# An antibody Fv against Pcc1

The starting design is an antibody Fv that sits across a helical face of Pcc1, a transcription factor from the DPANN archaea, and reaches an adjoining loop.

Target sequence: MKFRSKLSVYDDPATLHNVFSPEIEERARSQVSLKKAKGHVEFDIKADDAVAFRATVNSLMKLLLVFEKMKVLADGK

Starting design: VH: EVQLVESGGGLVQPGGSLRLSCAASGFTISKYSMSWVRQAPGKGLEWVANISSGSGSTYYLDSLKGRFTISRDNAKNSLYLQMNSLRAEDTAVYYCARVHRLFSDDDAPWGQGTLVTVSS VL: DIQMTQSPSSLSASVGDRVTITCRASQGIYIHLAWYQQKPGKAPKLLLYAIELLQSGVPSRFSGSGSGTDFTLTISSLQPEDFATYYCQQSRTSSYTFGQGTKVEIK

Folding the sequences together gives this model.
Amino acid sequence: MKFRSKLSVYDDPATLHNVFSPEIEERARSQVSLKKAKGHVEFDIKADDAVAFRATVNSLMKLLLVFEKMKVLADGK
Amino acid sequence: EVQLVESGGGLVQPGGSLRLSCAASGFTISKYSMSWVRQAPGKGLEWVANISSGSGSTYYLDSLKGRFTISRDNAKNSLYLQMNSLRAEDTAVYYCARVHRLFSDDDAPWGQGTLVTVSS
Amino acid sequence: DIQMTQSPSSLSASVGDRVTITCRASQGIYIHLAWYQQKPGKAPKLLLYAIELLQSGVPSRFSGSGSGTDFTLTISSLQPEDFATYYCQQSRTSSYTFGQGTKVEIK
């Protein structure tokens, strides 16, 4: 059973791409790729099984929450 | 088990050369960025060089450019640091480290280090 | 290269104390901040990455925070095994520079 998902993040696409593109890597049973688009960034997530898919999505979401928190603190808004 | 084992340290005179080796096991070295980090006796950690995964792009501490060369041999699963024109201030324990990646929950392993002493 | 400046350079504390160590980057590093622990005679050990995310096997008394150029490591209740030197590191650029270190000693 193979899994694939796209996650679109509607935020500063240049900053998101700049922050996350160096960190994109292929793991043994999963991969994440990144594409900058108009007004958003797309994370394309592939995994060979549900355990790998869940782990990859969880890692991405943890990083996005840190990014969001960091922006709120930095912006002061 | 992921392991990194450094070797090749020793005593060398100023102006001399030395090549450090780092044997990796439990993972494929070419799939990760790798670092050399040094620590002079009683001092803090100082990043020396990186080699990127895949492309093998190399990066160095500015003061070391031209004297040190990081490389890897994928067939031997090993990382190297060629050190030329050595100076007393290069005396340190040299660590090999696998760069931790943000999407990874993998360990960030370090070797136990190899001592380089540059002395007359 | 991005310079990383830690404060304080050393501190003395008792078991059970809350300890806070700060790290300042010479320019913005987004989320690319890690904390390492090093005990005498040992290789450094990764504690936190991406400002606040705990590495596997690291106790929850360690926490991180910060944004922009200013970051903190907090140990909520210092334990005997926490007496060590702590380093911040940036990985925003391909030059992975460290702070100068903060030594945490027994009071």
């Amino acid at each position: 059973m193979k899994f694939r998902s796209k996650l679109s993040v509607y935020d500063d696409p240049a900053t998101l791409h700049n922050v996350f593109s160096p960190e994109i890597e292929e793991r043994a049973r999963s991969q994440v790729s990144l594409k900058k688009a108009k007004g958003h960034v797309e994370f394309d997530i592939k995994a060979d099984d549900a355990v790998a898919f869940r782990a990859t999505v969880n890692s991405l979401m943890k990083l996005l929450l840190v990014f969001e928190k960091m922006k709120v603190l930095a912006d002061g808004k | 088990e992921v392991q990194l084992v450094e070797s090749g340290g020793g005593l060398v005179q100023p102006g001399g050369s030395l090549r450090l080796s780092c044997a990796a096991s439990g993972f494929t070295i070419s799939k990760y960025s790798m670092s050399w980090v040094r620590q002079a006796p009683g001092k803090g950690l100082e990043w020396v060089a990186n080699i990127s995964s895949g492309s093998g792009s190399t990066y160095y501490l500015d003061s070391l450019k031209g004297r040190f060369t990081i490389s890897r041999d994928n067939a031997k699963n090993s990382l190297y640091l060629q050190m030329n024109s050595l100076r007393a201030e290069d005396t340190a324990v040299y660590y090999c480290a696998r760069v931790h990646r943000l999407f990874s929950d993998d360990d960030a392993p370090w070797g136990q280090g190899t001592l380089v002493t540059v002395s007359s | 290269d991005i310079q990383m400046t830690q404060s304080p350079s050393s501190l003395s504390a008792s078991v059970g104390d809350r300890v806070t160590i700060t790290c300042r980057a010479s320019q913005g590093i987004y989320i690319h901040l890690a904390w390492y622990q090093q005990k005498p005679g040992k290789a450094p050990k990764l504690l936190l990455y991406a400002i606040e995310l705990l590495q596997s096997g690291v106790p929850s008394r360690f926490s991180g925070s910060g944004s922009g150029t200013d970051f903190t490591l907090t140990i909520s209740s210092l334990q005997p095994e926490d007496f060590a030197t702590y380093y911040c590191q940036q990985s925003r650029t391909s030059s992975y520079t460290f702070g100068q270190g903060t030594k945490v000693e027994i009071k």

Every structure and outcome here comes from computational prediction of the interface, not from measurement. Numbering runs sequentially along each chain. Antibody residues are marked VH or VL, and unmarked ones belong to the target.

CDR-H3 lays VH Phe103 against Phe20, Ile24, Leu60 and Leu63, while VH Arg101 and VH Leu102 engage Glu23. The light chain covers Val19, Val66 and Met70, and VL Glu52 forms a salt bridge with Lys69.

## The light chain on the helices

The first mutant has threonine in place of VL Ala50, which grazes Leu63 and Val66, and tryptophan in place of VL Leu53, which rests on Lys62 and Val66. The predicted outcome for target engagement is a loss. The threonine makes fuller contact, and the tryptophan reaches Leu65 and hydrogen-bonds to the Lys62 backbone, but VH Phe103 leaves Phe20. The added bulk may shift the Fv on the helices.

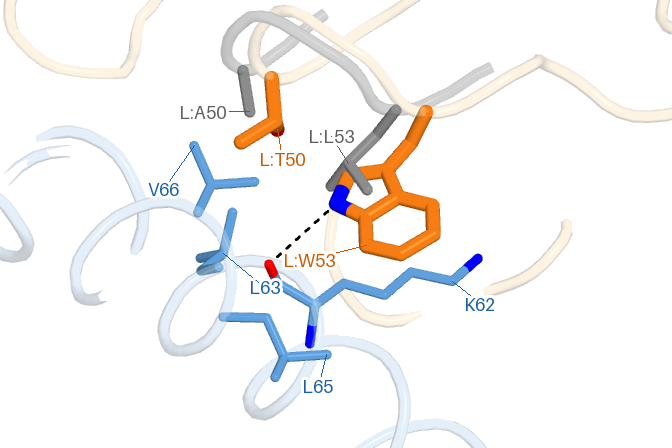
Tryptophan in place of VL Leu53 and threonine in place of VL Ala50, with Lys62, Leu63, Leu65 and Val66; old side chains are gray, new ones orange and target residues blue. The close-ups each come from a single predicted structure, whose polar contacts are dashed; the description keeps to bonds found in a majority of the models.

Next is lysine in place of VL His32, which hydrogen-bonds to the Val19 backbone and lies against Glu23. In the model, this mutant binds better, and it becomes the current lead. The lysine keeps the hydrogen bond, leans on Val19 and adds a salt bridge with Glu23. A long, reliably positive side chain probably suits that carboxylate better than a mostly neutral histidine.

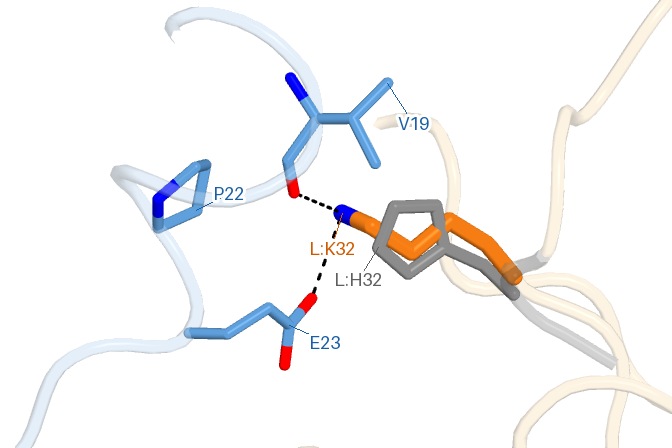
Lysine in place of VL His32, with Val19, Pro22 and Glu23.

## The tip of CDR-H3

Now alanine goes in place of VH Ser53, methionine in place of VH Leu102 and leucine in place of VH Phe103. The serine has no lasting contact, the original leucine touches Glu23 and Leu63, and the phenylalanine occupies the hydrophobic patch around Leu60. The predicted interaction about matches that of the current lead, which stays. The methionine reproduces the old contacts, while VH Leu103 holds Leu60 and Leu63 and trades Phe20, Glu23, Ile24 and Phe43 for Ser59. Opposing effects could be cancelling.

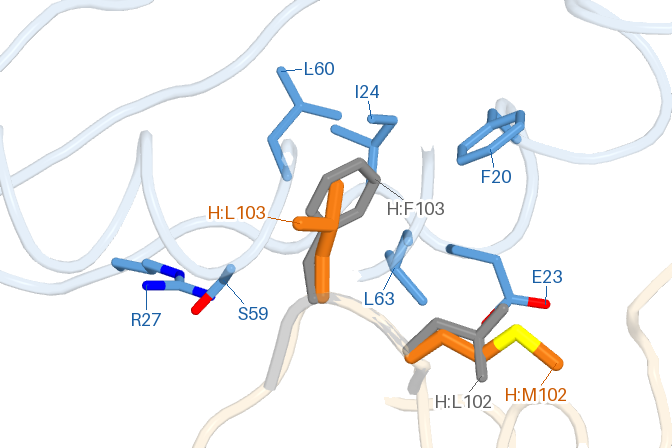
Leucine in place of VH Phe103 and methionine in place of VH Leu102, with Glu23, Leu60, Leu63 and their neighbours.

Take histidine alone in place of VH Leu102, between Glu23 and Leu63. This is predicted to reduce affinity sharply. The histidine adds a hydrogen bond to Glu23, but VH Phe103 loses Phe20 and VH Asp105 loses its salt bridge with Arg27. A rigid, polar ring beside Leu63 likely costs more than the hydrogen bond repays.

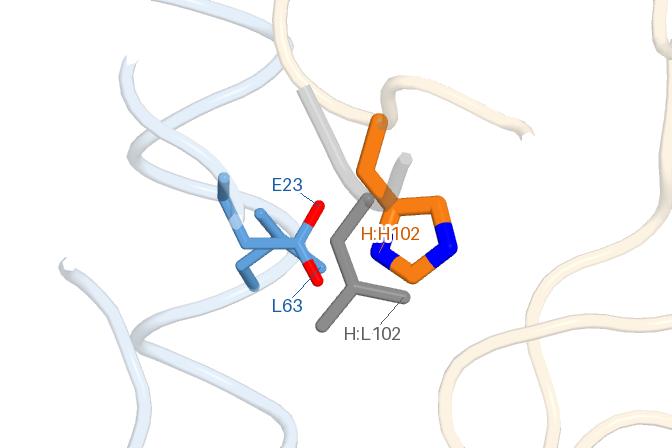
Histidine in place of VH Leu102, with Glu23 and Leu63.

## The rim of the interface

The next mutant has phenylalanine in place of VL Tyr30, which touches Thr15, Val19 and Met70, and methionine in place of VL Glu52, the partner of Lys69. The model suggests a far less potent binder. The phenylalanine loses Met70, and the methionine touches Lys69 without offering a countercharge. The missing salt bridge is a plausible cause, though either mutation could contribute.

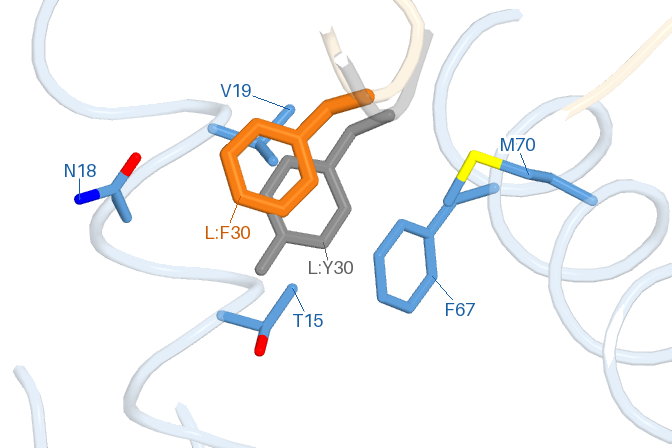
Phenylalanine in place of VL Tyr30, with Thr15, Asn18, Val19, Phe67 and Met70.

Another puts glutamine in place of VH Tyr32, alanine in place of VH Ser104 and glycine in place of VL Tyr30. The VH tyrosine rests on Glu25, the serine brushes Glu25 and Arg27, and the VL tyrosine covers Val19 and its neighbours. The computed result is a loss of engagement. Glutamine and alanine only skim the target, and glycine makes no lasting contact. Stripping away both aromatic rings probably outweighs the new polar contacts that form around Glu25.

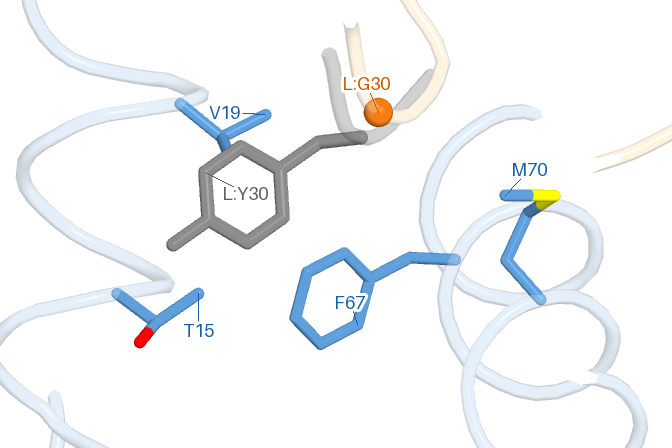
Glycine in place of VL Tyr30, with Thr15, Val19, Phe67 and Met70.

Then comes lysine in place of VH Arg101, which bonds to the Pro22 backbone and lies along Glu23 and Glu25, with valine in place of VL Ala50, near Leu63 and Val66. As modelled, this mutant binds worse. The lysine keeps the arginine's contacts and the valine meets both hydrophobic residues, so local contacts explain little. Both mutants with a branched residue at VL 50 fall behind, hinting at limited room, but neither isolates it.

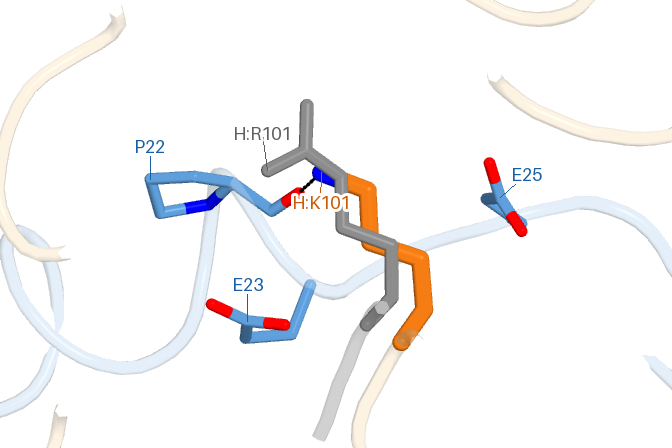
Lysine in place of VH Arg101, with Pro22, Glu23 and Glu25.

## The hydrophobic patch and its surroundings

Here tryptophan goes in place of VH Tyr32, leucine in place of VH Phe103 and phenylalanine in place of VL Tyr30. The old rings touch Glu25, the Leu60 patch and the Val19–Met70 surface, respectively. The predicted interaction is weaker than the current lead's. VH Leu103 stays in the patch, but the tryptophan finds no steady partner, VL Phe30 again misses Met70, and VH Arg101 lets go of Pro22 and Glu23. Those peripheral losses may account for the drop.

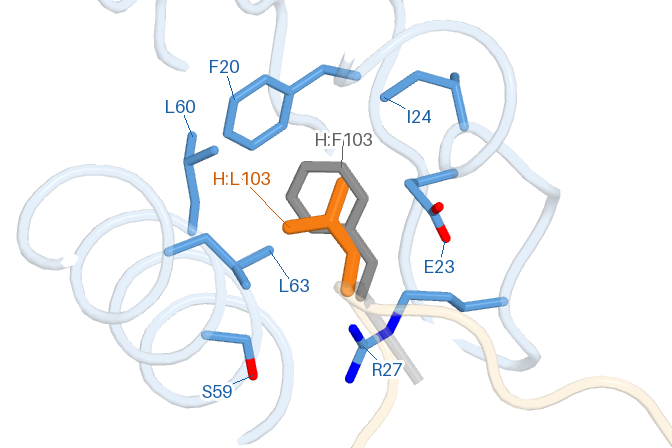
Leucine in place of VH Phe103, with Phe20, Ile24, Leu60, Leu63 and their neighbours.

The following mutant has just alanine in place of VH Ser53, which has no steady partner, and leucine in place of VH Phe103 in the patch. The pair is predicted to enhance affinity and becomes the current lead. The leucine contacts Ile24, Ser59, Leu60 and Leu63, keeps the backbone bond to Arg27 and gains a backbone-to-backbone hydrogen bond with Glu23. A smaller side chain may let the loop settle, although the alanine could help without touching the target. The earlier mutant with this pair differed only by VH Met102, so that methionine apparently cancelled the benefit.

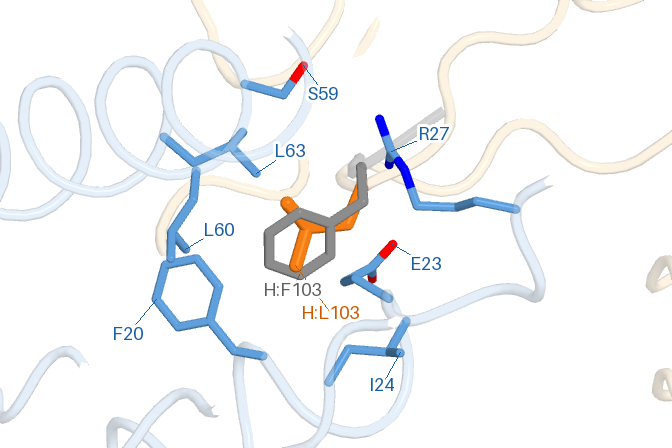
Leucine in place of VH Phe103, with Glu23, Ile24, Arg27, Ser59, Leu60 and Leu63.

Now isoleucine goes in place of VH Leu103 in the patch, serine in place of VH Asp105 and tyrosine in place of VL Glu52. The two acids pair with Arg27 and Lys69, respectively. The prediction is for a far less potent binder. Both salt bridges vanish, and the isoleucine loses Ile24, Ser59 and the backbone bond with Glu23. Leaving two basic target residues unpaired is probably costly, but the three effects cannot be separated.

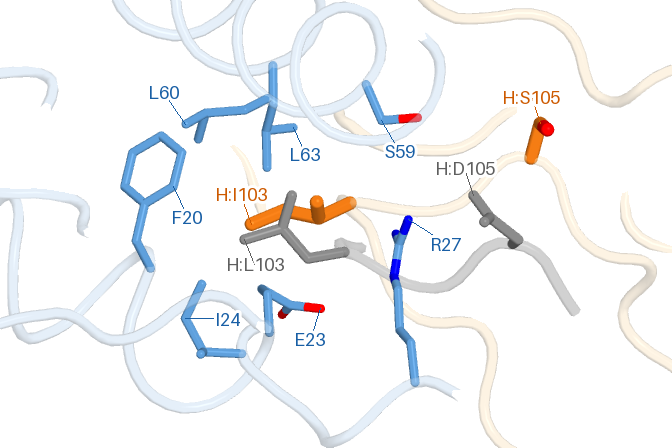
Isoleucine in place of VH Leu103 and serine in place of VH Asp105, with Glu23, Ile24, Arg27, Leu60 and their neighbours.

Isoleucine in place of VH Leu103 returns, now with arginine in place of VH Tyr32, beside Glu25, and tyrosine in place of VL Leu53, on Lys62 and Val66. The predicted outcome is a large loss. The arginine makes no steady contact, the tyrosine bonds to the Lys62 backbone, and the isoleucine gives up Ile24 and the backbone bonds with Glu23 and Arg27. Branching next to the backbone may distort CDR-H3, though the other mutations could share the blame.

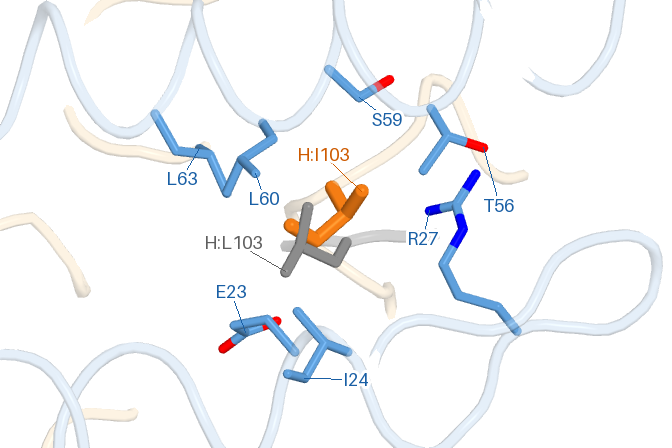
Isoleucine in place of VH Leu103, with Glu23, Ile24, Arg27, Ser59, Leu60 and Leu63.

A single mutation puts threonine in place of VL Ile31, which sits among Phe20, Val66, Phe67 and Met70. In the model, this binds far worse. Threonine loses Phe20, and VH Arg101 slips from Pro22 and Glu23. The shorter side chain likely underfills this hydrophobic site and brings a hydroxyl where it is poorly satisfied.

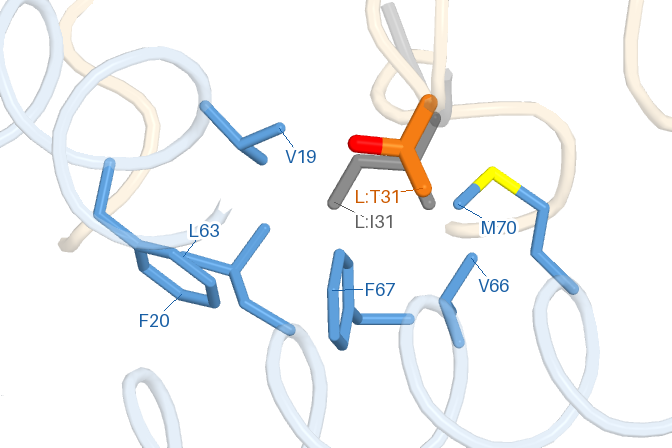
Threonine in place of VL Ile31, with Val19, Phe20, Leu63, Val66, Phe67 and Met70.

## The loop around Glu25

Next is asparagine in place of VH Ser104, which only brushes Glu25 and Arg27. The computed interaction is about as strong as that of the current lead, which is kept. The asparagine, VH Ser33 and VH Arg101 all gain polar contacts with Glu25, but VH Tyr32 leaves it and VH Leu103 loses its backbone bond with Glu23. The gains and losses seem to balance.

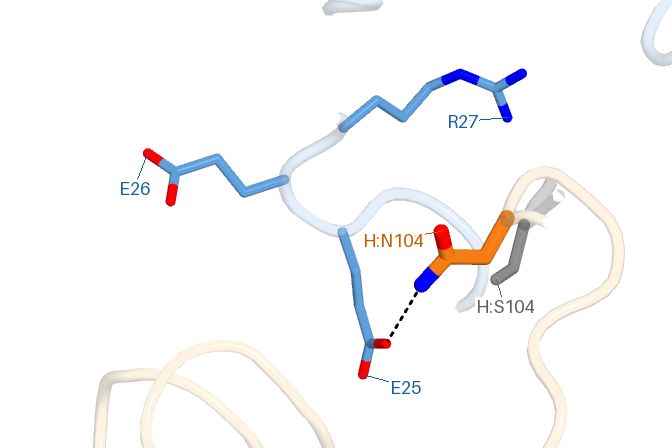
Asparagine in place of VH Ser104, with Glu25, Glu26 and Arg27.

Another mutant has proline in place of VH Tyr32, beside Glu25, histidine in place of VH Arg101, along Pro22, Glu23 and Glu25, and serine in place of VL Ile51, on Val66. This is predicted to reduce affinity. The histidine keeps the arginine's contacts, but the proline hardly reaches Glu25, the serine leaves Val66, and VH Leu103 loses its backbone bond with Glu23. Reduced packing by both chains is a likely explanation.

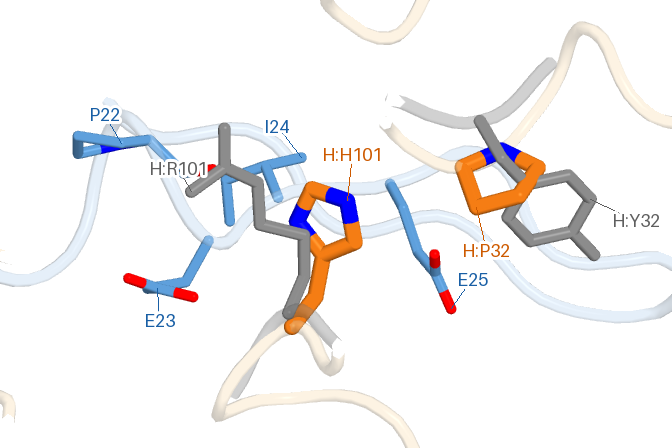
Histidine in place of VH Arg101 and proline in place of VH Tyr32, with Pro22, Glu23, Ile24 and Glu25.

Then lysine goes in place of VH Tyr32, isoleucine in place of VH Ser52 and asparagine in place of VL Ser94. The tyrosine rests on Glu25, and neither serine has a steady partner. The model suggests a more potent binder, and this becomes the current lead. The lysine hydrogen-bonds to the Glu26 backbone, VH Ser33 bonds to Glu25, and VH Asp105 reaches the Ala28 backbone. The other two new residues stay clear of the target but may act indirectly. A better fit to the loop is plausible, though charge alone seems insufficient, since arginine at VH 32 found no partner.

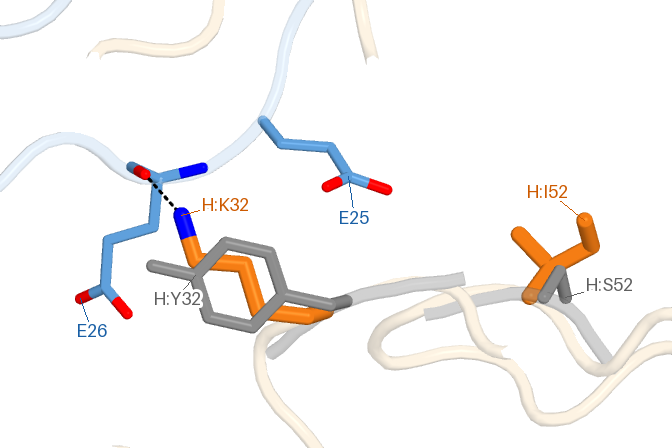
Lysine in place of VH Tyr32 and isoleucine in place of VH Ser52, with Glu25 and Glu26.

## What Pcc1 wants from a binder

That lead is the best design overall, predicted with a confident interface to bind far better than the start. It carries VH Lys32, VH Ile52, VH Ala53, VH Leu103, VL Lys32 and VL Asn94.

Final design: VH: EVQLVESGGGLVQPGGSLRLSCAASGFTISKKSMSWVRQAPGKGLEWVANIIAGSGSTYYLDSLKGRFTISRDNAKNSLYLQMNSLRAEDTAVYYCARVHRLLSDDDAPWGQGTLVTVSS VL: DIQMTQSPSSLSASVGDRVTITCRASQGIYIKLAWYQQKPGKAPKLLLYAIELLQSGVPSRFSGSGSGTDFTLTISSLQPEDFATYYCQQSRTNSYTFGQGTKVEIK

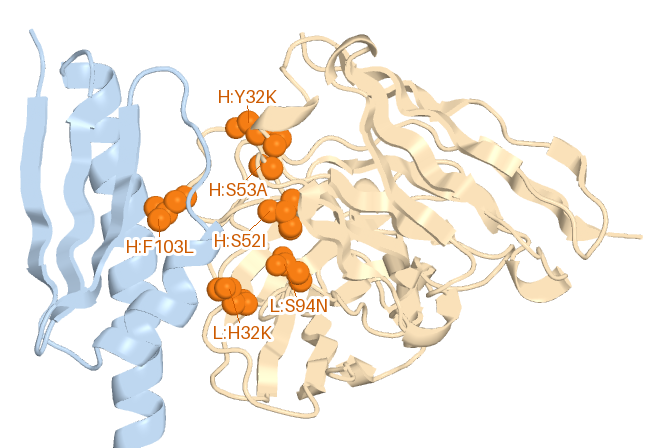
The final complex, with the target pale blue, the binder pale orange and the side chains that differ from the start as orange spheres.

The predictions favor an aliphatic core: leucines at VH 102 and VH 103 against Leu63 and its surroundings, with their backbones bonded to the Glu23–Arg27 stretch, and isoleucine at VL 31 against Phe20, Val66 and Phe67. Around it they favor complementary charge, most clearly lysine at VL 32 for Glu23. On evidence from combined mutations, they also favor arginine at VH 101 and lysine at VH 32 along the acidic loop, acids at VH 105 and VL 52 facing Arg27 and Lys69, and tyrosine at VL 30 over Val19.

They argue most firmly against polar residues in the core, such as histidine at VH 102 or threonine at VL 31. More tentatively, they disfavor isoleucine at VH 103, branched residues at VL 50 and aromatics at VL 53. An extra hydrogen bond is not expected to help when it comes at the expense of the core's fit.